# Designing a minibinder for a bacterial acetyltransferase

This site poses a mixed chemical problem: hydrophobic side chains lie beside a stretch rich in lysine and aspartate. A binder has to cover the greasy surface while accommodating charged groups that are costly to strip of water. The target is 2,3,4,5-tetrahydropyridine-2,6-dicarboxylate N-acetyltransferase from Clostridium botulinum.

Target sequence: MSYNLTDPYEIARYIKEAKKSTPIKAYIEGDLSNCDFTNIEKFNSGDLYILFGESEEILVIIEKNKDKIKNCRIEQDRRKSAIPLLDMLKINARIEPGATIRDKVIIGENAVIMMGAVVNIGAEIGEGTMVDMNAVVGARGKLGKNVHLGAGAVVAGVLEPPSSDPCTIEDNVLIGANAVILEGVKIGKGSVVAAGSIVTTDVPENVVVAGAPAKIIKEVDVKTKDKTKLLDDLRK

Starting binder: SPMLPDEINIYPGQDADGRFVVLLYVPDDEVDEFVAYLRSEGLDARLDVDEDGERFIVVPFDEFMDYLGR

Predicted starting complex, target first:
Amino acid sequence: MSYNLTDPYEIARYIKEAKKSTPIKAYIEGDLSNCDFTNIEKFNSGDLYILFGESEEILVIIEKNKDKIKNCRIEQDRRKSAIPLLDMLKINARIEPGATIRDKVIIGENAVIMMGAVVNIGAEIGEGTMVDMNAVVGARGKLGKNVHLGAGAVVAGVLEPPSSDPCTIEDNVLIGANAVILEGVKIGKGSVVAAGSIVTTDVPENVVVAGAPAKIIKEVDVKTKDKTKLLDDLRK
Amino acid sequence: SPMLPDEINIYPGQDADGRFVVLLYVPDDEVDEFVAYLRSEGLDARLDVDEDGERFIVVPFDEFMDYLGR
Repeated sequence: MSYNLTDPYEIARYIKEAKKSTPIKAYIEGDLSNCDFTNIEKFNSGDLYILFGESEEILVIIEKNKDKIKNCRIEQDRRKSAIPLLDMLKINARIEPGATIRDKVIIGENAVIMMGAVVNIGAEIGEGTMVDMNAVVGARGKLGKNVHLGAGAVVAGVLEPPSSDPCTIEDNVLIGANAVILEGVKIGKGSVVAAGSIVTTDVPENVVVAGAPAKIIKEVDVKTKDKTKLLDDLRK
Repeated sequence: SPMLPDEINIYPGQDADGRFVVLLYVPDDEVDEFVAYLRSEGLDARLDVDEDGERFIVVPFDEFMDYLGR
């Protein structure tokens, strides 16, 4: 099934149609020479088998051949999960251990996604953007370029109805630790959200907001420096 | 309400150790006073100079973003 990930109705259809999966990896020492592996990816040498597949398929094999199995070890990480994780191997971004990123997320070049961050389906992470430790980018949340989403901060997601606007965090926005950006909020370019703020309404560009609910506390100057160059110097 | 100079630009950054910081640009004649003030508030503020020769203040990202919420 082919999906257009820029279309929120296609994202909704993808989620609705997703097959629930309980994939496992099984290491088996034993004689499985007479087994059917039709829906199972098998690696085998001698009496060693490494099997990748659905638990219900592999567990049947294990039970039926219990008397021929010398050793068995199973690795698992999910049960009846509807949406796979993003294939990270070719992404030109830094992704730290423990980050959980759904398939169909777009990650821009030189982005950084820190330990324990969560990024849901349909989200977009702009070039050079930092998603800090344990931060959450909810479904369809859009972060522009060079955004910093602080540790534990939440950009609320929206999947239903598909016509609802997602959160949009424009370029150069800084969001402090544990801030919460409510559904559908747009944060204008260059704005700064203090740590712990709850942002309930749109924020214009180039302001500082703080509090719960967040209020404008200061206007900041229009950024005139090459932000990309400054970031490169400090990252050396 | 935290004290902020009337003219301020706030940029994200990372230091040489990979720690996240903010870069604060304020009028040059206010830089030393603002650094001293931030330090008096318990922030680890330090001065640096960019490649254009302009002075700027470096503060740990989380410390400054928390300061803004005081």

All structures and binding outcomes here are computed, not measured. The binder has 70 residues, and every residue named with a higher number belongs to the target. Each variant is made from the best design so far and compared with it.

## 1. What does P12L/L68I do?

Prediction: Binding is expected to stay about the same, so the starting design remains.

On the binder's first strand, leucine keeps proline's contact with L174 and adds H148, while F61 loses L174. In the second helix, isoleucine sits against A194 and V208 as the similarly sized L68 does.

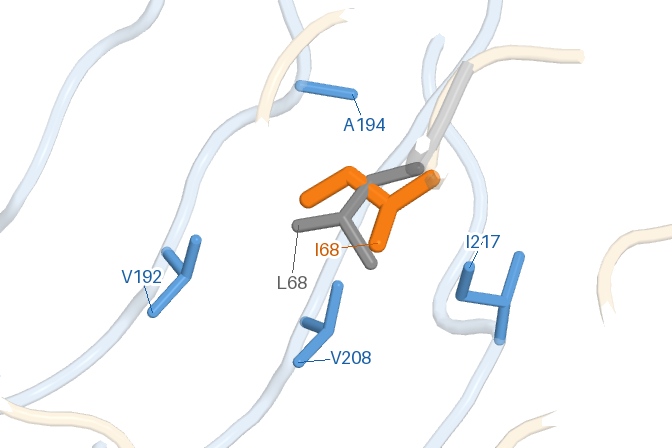
L68I near A194 and V208, with the old side chain gray, the new one orange and target residues blue. Each close-up shows one of several predicted models, with close polar atoms joined by dashes; some don't hold up in repeat predictions, and the text doesn't count them.

## 2. How does Y11N/P12A fare?

Prediction: The pair is predicted to boost binding and is carried forward.

Y11 on the first strand lies against K223, K227 and L230, whereas asparagine only grazes L174. Alanine preserves position 12's contact with L174, and binder F56 gains L230. Shedding a bulky ring or proline's backbone constraint may help the strand settle, but neither substitution is tested alone.

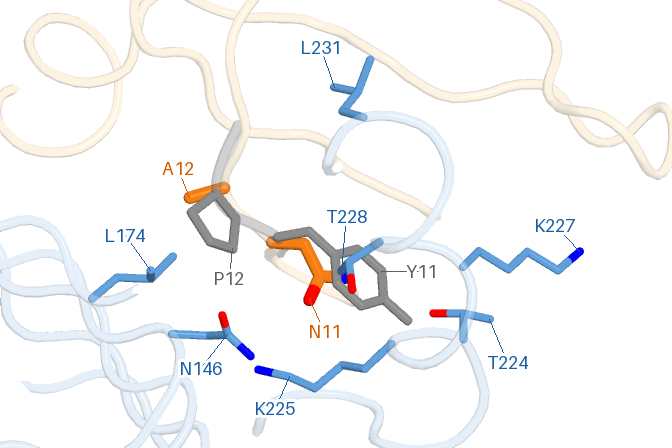
Y11N/P12A with target residues including L174, K225 and K227.

## 3. What follows from I8R/I10Y?

Prediction: This variant is predicted to diminish binding greatly and is dropped.

The loop residue I8 makes a main-chain hydrogen bond with the backbone of D221. Arginine loses it and lies against V222 and the similarly charged K218, which also loses its hydrogen bond with binder P5. On the first strand, tyrosine keeps I10's contact with V192 and adds L174 and V220. Charge repulsion and lost hydrogen bonds plausibly outweigh that extra packing.

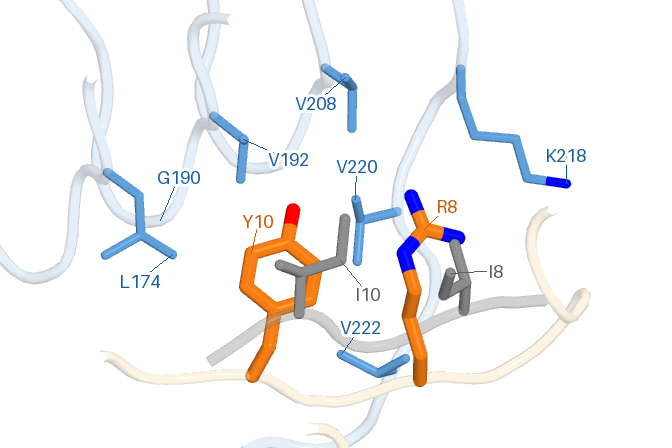
I8R/I10Y with target L174, V192, K218, V220 and V222.

## 4. What is the effect of F20Y/V35N?

Prediction: A slight boost in binding is predicted, and both substitutions are kept.

Either ring at position 20, on the second strand, rests against M130 and H148. Position 35 in the first helix has no lasting target contact before or after. Binder I8 gains a further hydrogen bond to D221, but the contacts at the substituted positions do not explain the improvement.

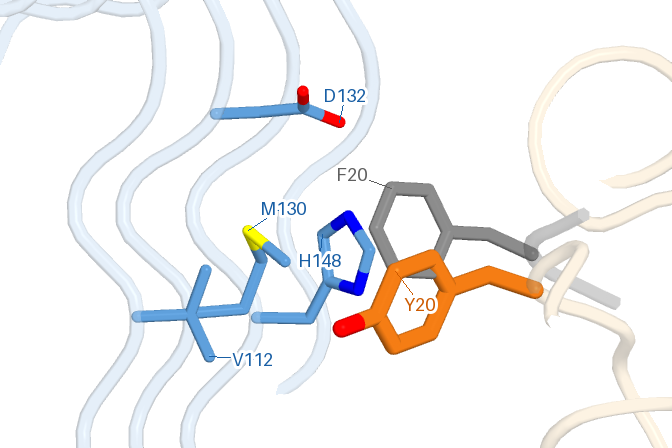
F20Y beside target V112, M130, D132 and H148.

## 5. What happens with A12P/Y20F?

Prediction: Modelled binding hardly changes, and neither reversion is adopted.

Proline meets L174 as alanine does, and phenylalanine retains M130 and H148. The binder shifts, gaining contacts through D6, N11 and D15 but losing the D50–K225 and E51–K229 salt bridges. Tolerance of proline hints that Y11N matters more in variant 2.

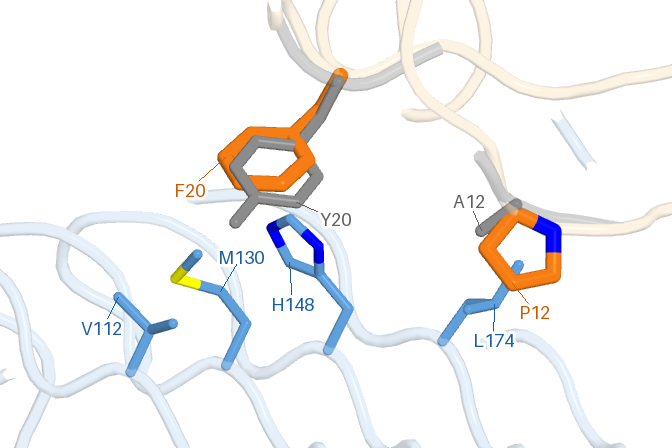
A12P/Y20F with target M130, H148 and L174.

## 6. How does D29A/F56L compare?

Prediction: Binding is predicted to hold level, so the pair is set aside.

Loop position 29 stays out of steady contact. On the fourth strand, F56 now has no consistent partner, and leucine only brushes L230. The binder repositions and exchanges some hydrogen bonds for others, apparently without net benefit.

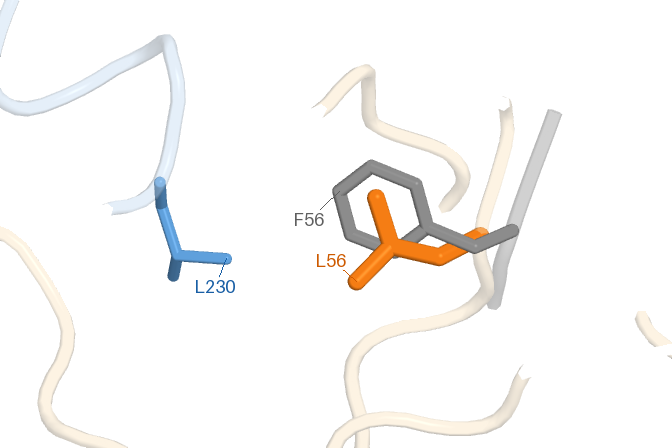
F56L near target L230.

## 7. What does N9S/Y20F change?

Prediction: Computed binding is much the same, and the variant is not kept.

On the first strand, N9 touches D221 and K223 and hydrogen-bonds to the D221 backbone. The shorter serine keeps only K223, while the ring at position 20 holds its partners. New contacts from N11 to K223 and D226 may offset the loss.

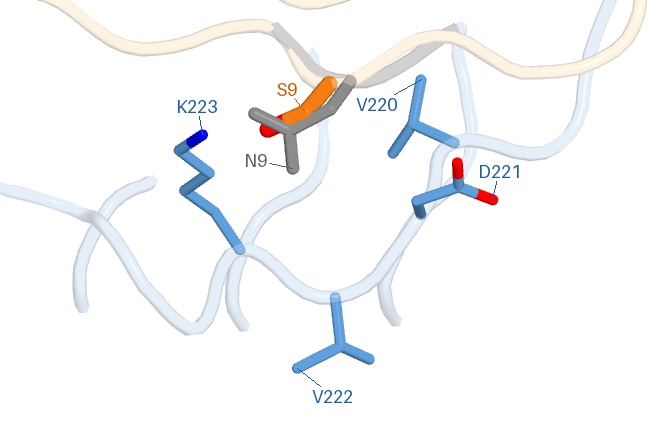
N9S beside target V220, D221, V222 and K223.

## 8. What comes of D29A/G69A?

Prediction: No appreciable change in binding is predicted, so variant 4 remains the best design so far.

Position 29 again finds no steady partner. Near the end of the second helix, alanine skims A194 and A195 just as glycine does, suggesting that its added methyl group buries little surface.

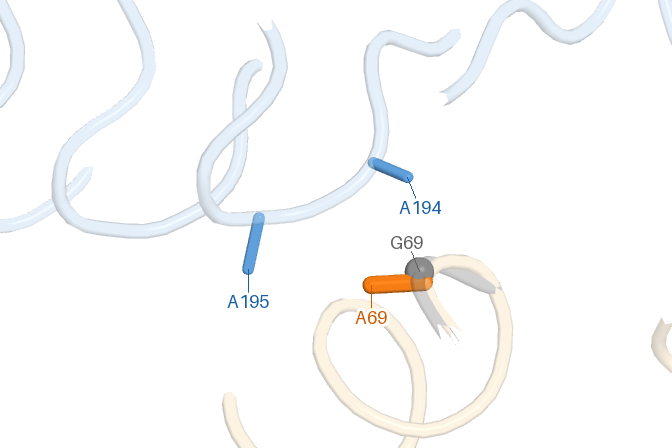
G69A near target A194 and A195.

## 9. How does I8H/F61L fare?

Prediction: The substitutions are predicted to diminish binding sharply and are discarded.

Beforehand, I8 pairs with the D221 backbone, and F61 in the second helix covers H148 and L174. Afterward the binder cannot be placed reliably, so its new contacts are unknown. Disturbing the loop, removing the helix's aromatic ring, or both could be responsible.

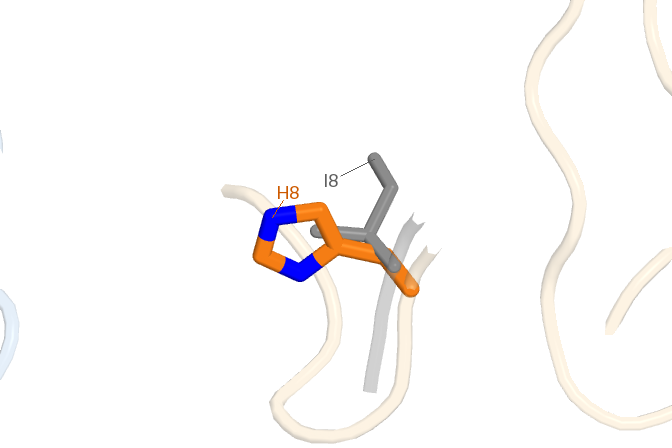
I8H, with the old binder laid onto the new pose and no target residue close enough to draw.

## 10. What does N9S/D66N do?

Prediction: This pair is predicted to boost binding slightly and joins the best design so far.

Serine gives up N9's hydrogen bond and only lightly touches D221 and K223. Position 66 in the second helix grazes A195 either way, and binder E51 no longer sits close to the like-charged D233. Removing a negative charge at 66 may help, though the contacts single out neither substitution.

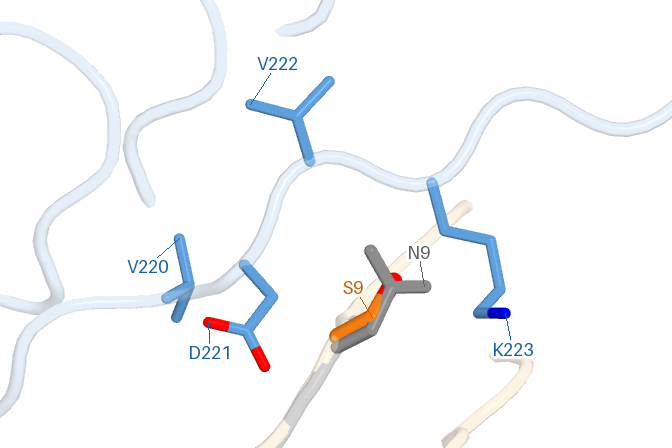
N9S with the target segment from V220 to K223.

## 11. What is the effect of Y20F/G69A?

Prediction: Diminished binding is predicted, and the pair is rejected.

The ring at position 20 still meets M130 and H148, and position 69 still skims A194 and A195. These contacts do not explain the decline. Both substitutions appear in earlier neutral variants, so their effects may depend on the surrounding sequence.

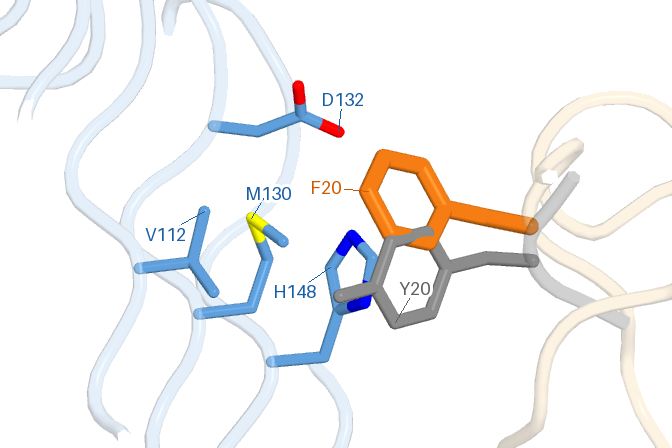
Y20F among target V112, M130, D132 and H148.

## 12. What happens with Y20F/E51D?

Prediction: The variant is predicted to diminish binding slightly and is left behind.

Position 20 keeps its partners. In a binder loop, E51 forms a salt bridge with K229, but the shorter aspartate loses it and lies near negatively charged D233. The E54–K225 salt bridge also disappears. Poorer charge pairing is a plausible cause, although the missing tyrosine hydroxyl may contribute.

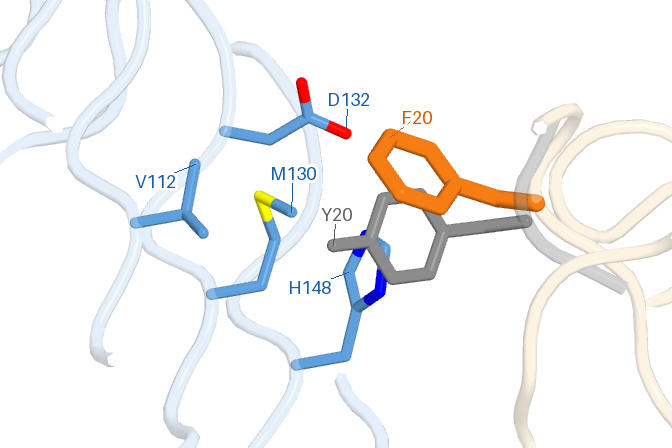
Y20F with target residues including M130 and H148.

## 13. How does V49H/D50W compare?

Prediction: Expected binding is essentially unchanged, so neither substitution is retained.

On the third strand, position 49 has no regular partner in either form. Tryptophan replaces D50's glancing contact with K225 by packing against L230. Binder Y20 gains a hydrogen bond to R235 while E54 loses its salt bridge to K225, so gains and losses may cancel.

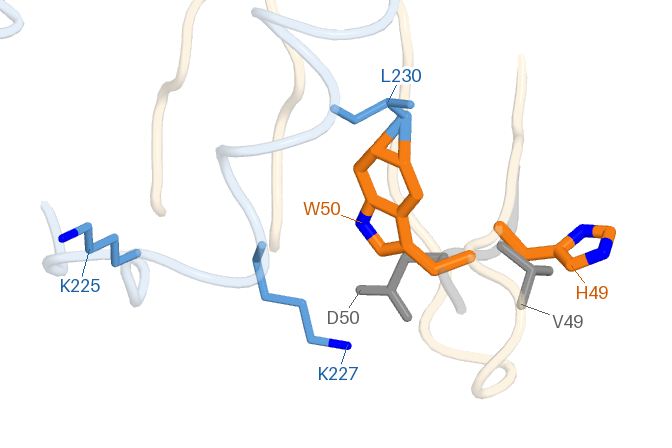
V49H/D50W near target K225, K227 and L230.

## 14. What follows from P2A/I8W?

Prediction: Together these are predicted to diminish binding severely, and they are dropped.

Before the change, the loop residues P2 and I8 engage I217 and the D221 backbone, respectively. No dependable pose emerges afterward. Tryptophan may be too bulky here, though the loss of P2 could also matter. Like variants 3 and 9, this suggests that position 8 is sensitive to replacement.

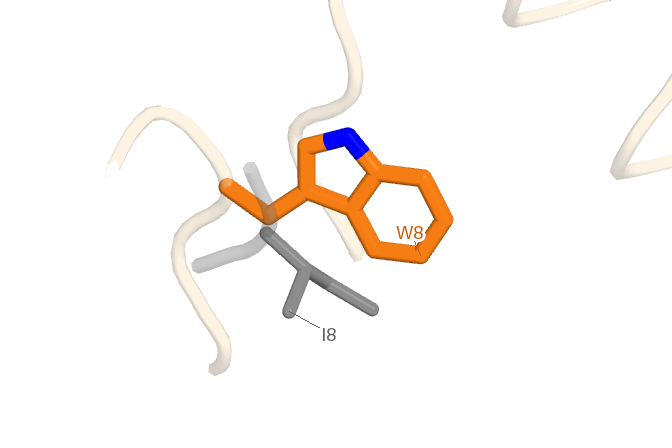
I8W, with the old binder overlaid on the new pose and no target residue near enough to show.

## 15. What does V21W/D48Y change?

Prediction: Binding is modelled as roughly equal, leaving variant 10 the best design so far.

V21 and D48, on the second and third strands, lack steady target contacts. Both aromatic replacements reach L234. Rings suit a leucine surface chemically, yet this added packing brings no evident advantage.

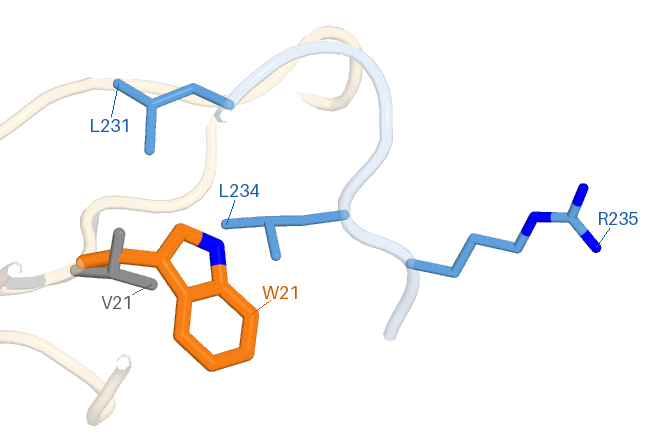
V21W beside target L231, L234 and R235.

## 16. What comes of E7K/F56L?

Prediction: A small boost in binding is predicted, and both substitutions go forward.

The loop residue E7 places a negative charge near D221. Lysine removes that mismatch while making only slight contact, which suggests relief of repulsion. Neither residue at position 56 engages the target steadily, and binder A12 loses L174. The neutral result with F56L in variant 6 points toward E7K without isolating it.

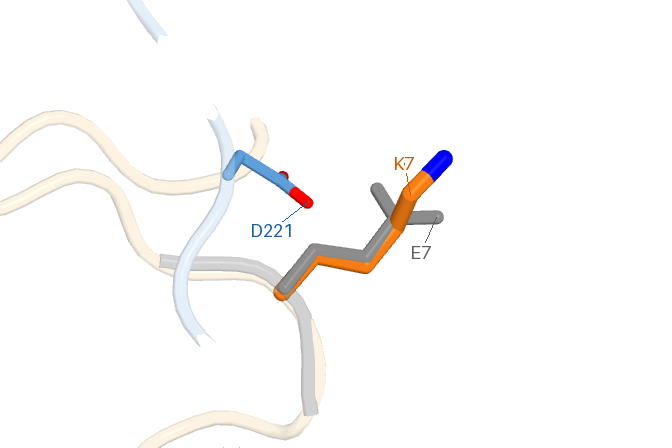
E7K near target D221.

## 17. How does D48A/G69A fare?

Prediction: The pair is predicted to leave binding about where it is and is not adopted.

D48 brushes D233 and L234, while alanine brushes L231 and L234. Position 69 remains at the edge of A194 and A195. Binder V49 and E51 gain contacts as N11 and Y25 lose others, apparently an even trade.

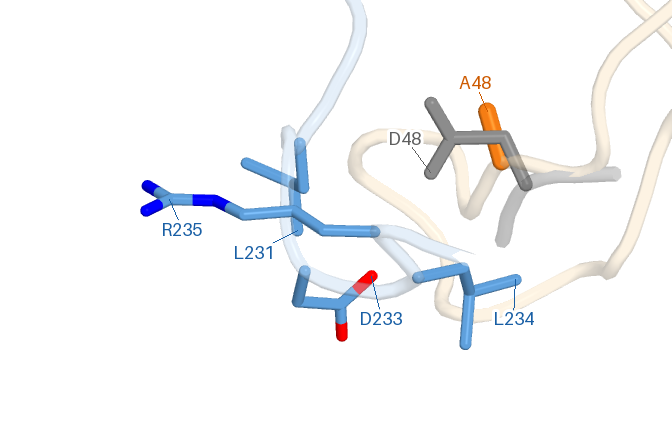
D48A with target L231, D233, L234 and R235.

## 18. What does Q14L/D15E do?

Prediction: Little difference in binding is expected, so variant 16 stays in place.

These first-strand positions begin without stable partners. Leucine now touches D232, and the longer glutamate forms a salt bridge with R235. However, the binder shifts, N11 loses its hydrogen bond to K223, and Y25 leaves K223 and K225, which may cancel the gains.

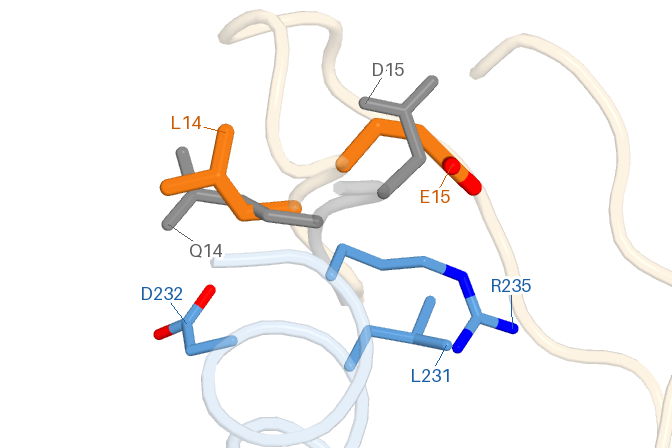
Q14L/D15E near target L231, D232 and R235.

## 19. What is the effect of S9N/L68Y?

Prediction: This combination is predicted to diminish binding greatly and is rejected.

L68 nestles against A194 and V208, whereas tyrosine only grazes A194, A210 and I217. Asparagine at position 9 loses serine's contact with D221 but keeps K223 and hydrogen-bonds to its backbone. Binder P2, P5 and N11 also lose contacts. Since earlier designs tolerate N9, the likelier cause is a ring that fits poorly in leucine's place.

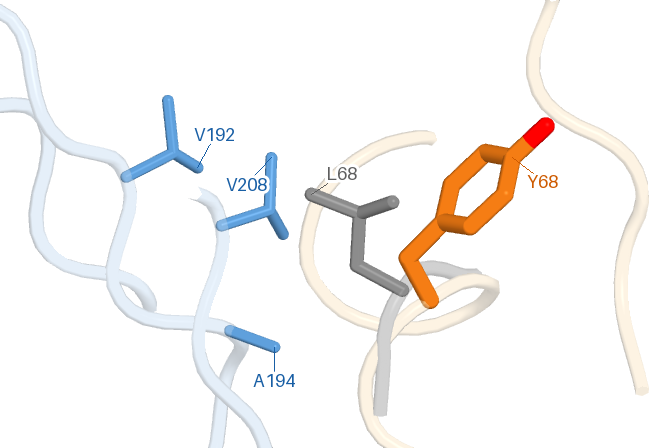
L68Y beside target V192, A194 and V208.

## The overall best design

Variant 16 is the overall best, carrying E7K/N9S/Y11N/P12A/F20Y/V35N/F56L/D66N. Together these substitutions are predicted to boost binding greatly over the start, and the interface is modelled with confidence.

Final sequence: SPMLPDKISINAGQDADGRYVVLLYVPDDEVDEFNAYLRSEGLDARLDVDEDGERLIVVPFDEFMNYLGR

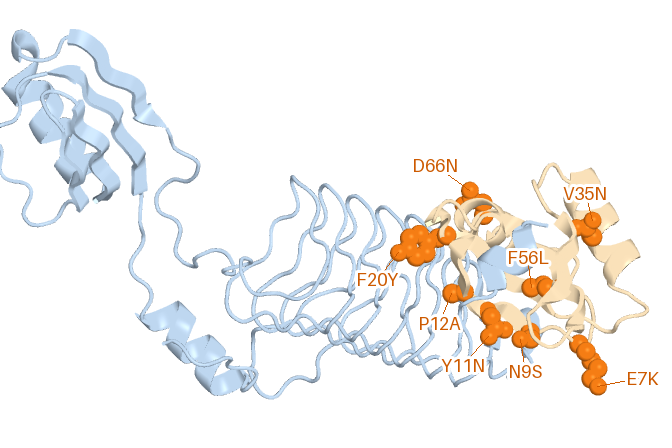
The whole final complex, with the target pale blue, the binder pale orange and side chains that differ from the start as orange spheres.

## What this target wants from a binder

The predictions favor a hydrophobic face on the binder's second helix. F61 covers H148 and L174, while M65 lies against L174, I175, G176 and V192 and pairs with the A195 backbone. M65 is never varied, so its role is inferred from contacts alone. Position 68 suits leucine or isoleucine against A194 and V208. On the strands, I10 meets V192 and V220, and an aromatic ring at 20 meets M130 and H148, with a tentative preference for tyrosine.

Along the target's charged stretch, the favored design keeps I8 and its backbone bond to D221, with small polar residues at 9 and 11 and no negative charge at 7. Y25 lies along K223 and K225. Acidic side chains face the target's lysines: D6 pairs with K218, D50 and D52 with K225, and E54 with K223, while E51 reaches K227 and K229.

The predictions argue against arginine, histidine or tryptophan at 8, tyrosine at 68 and, more weakly, aspartate at 51, although each is tested alongside another substitution. Extra contacts with the target's C-terminal end, from L230 to R235, offer little predicted benefit by themselves.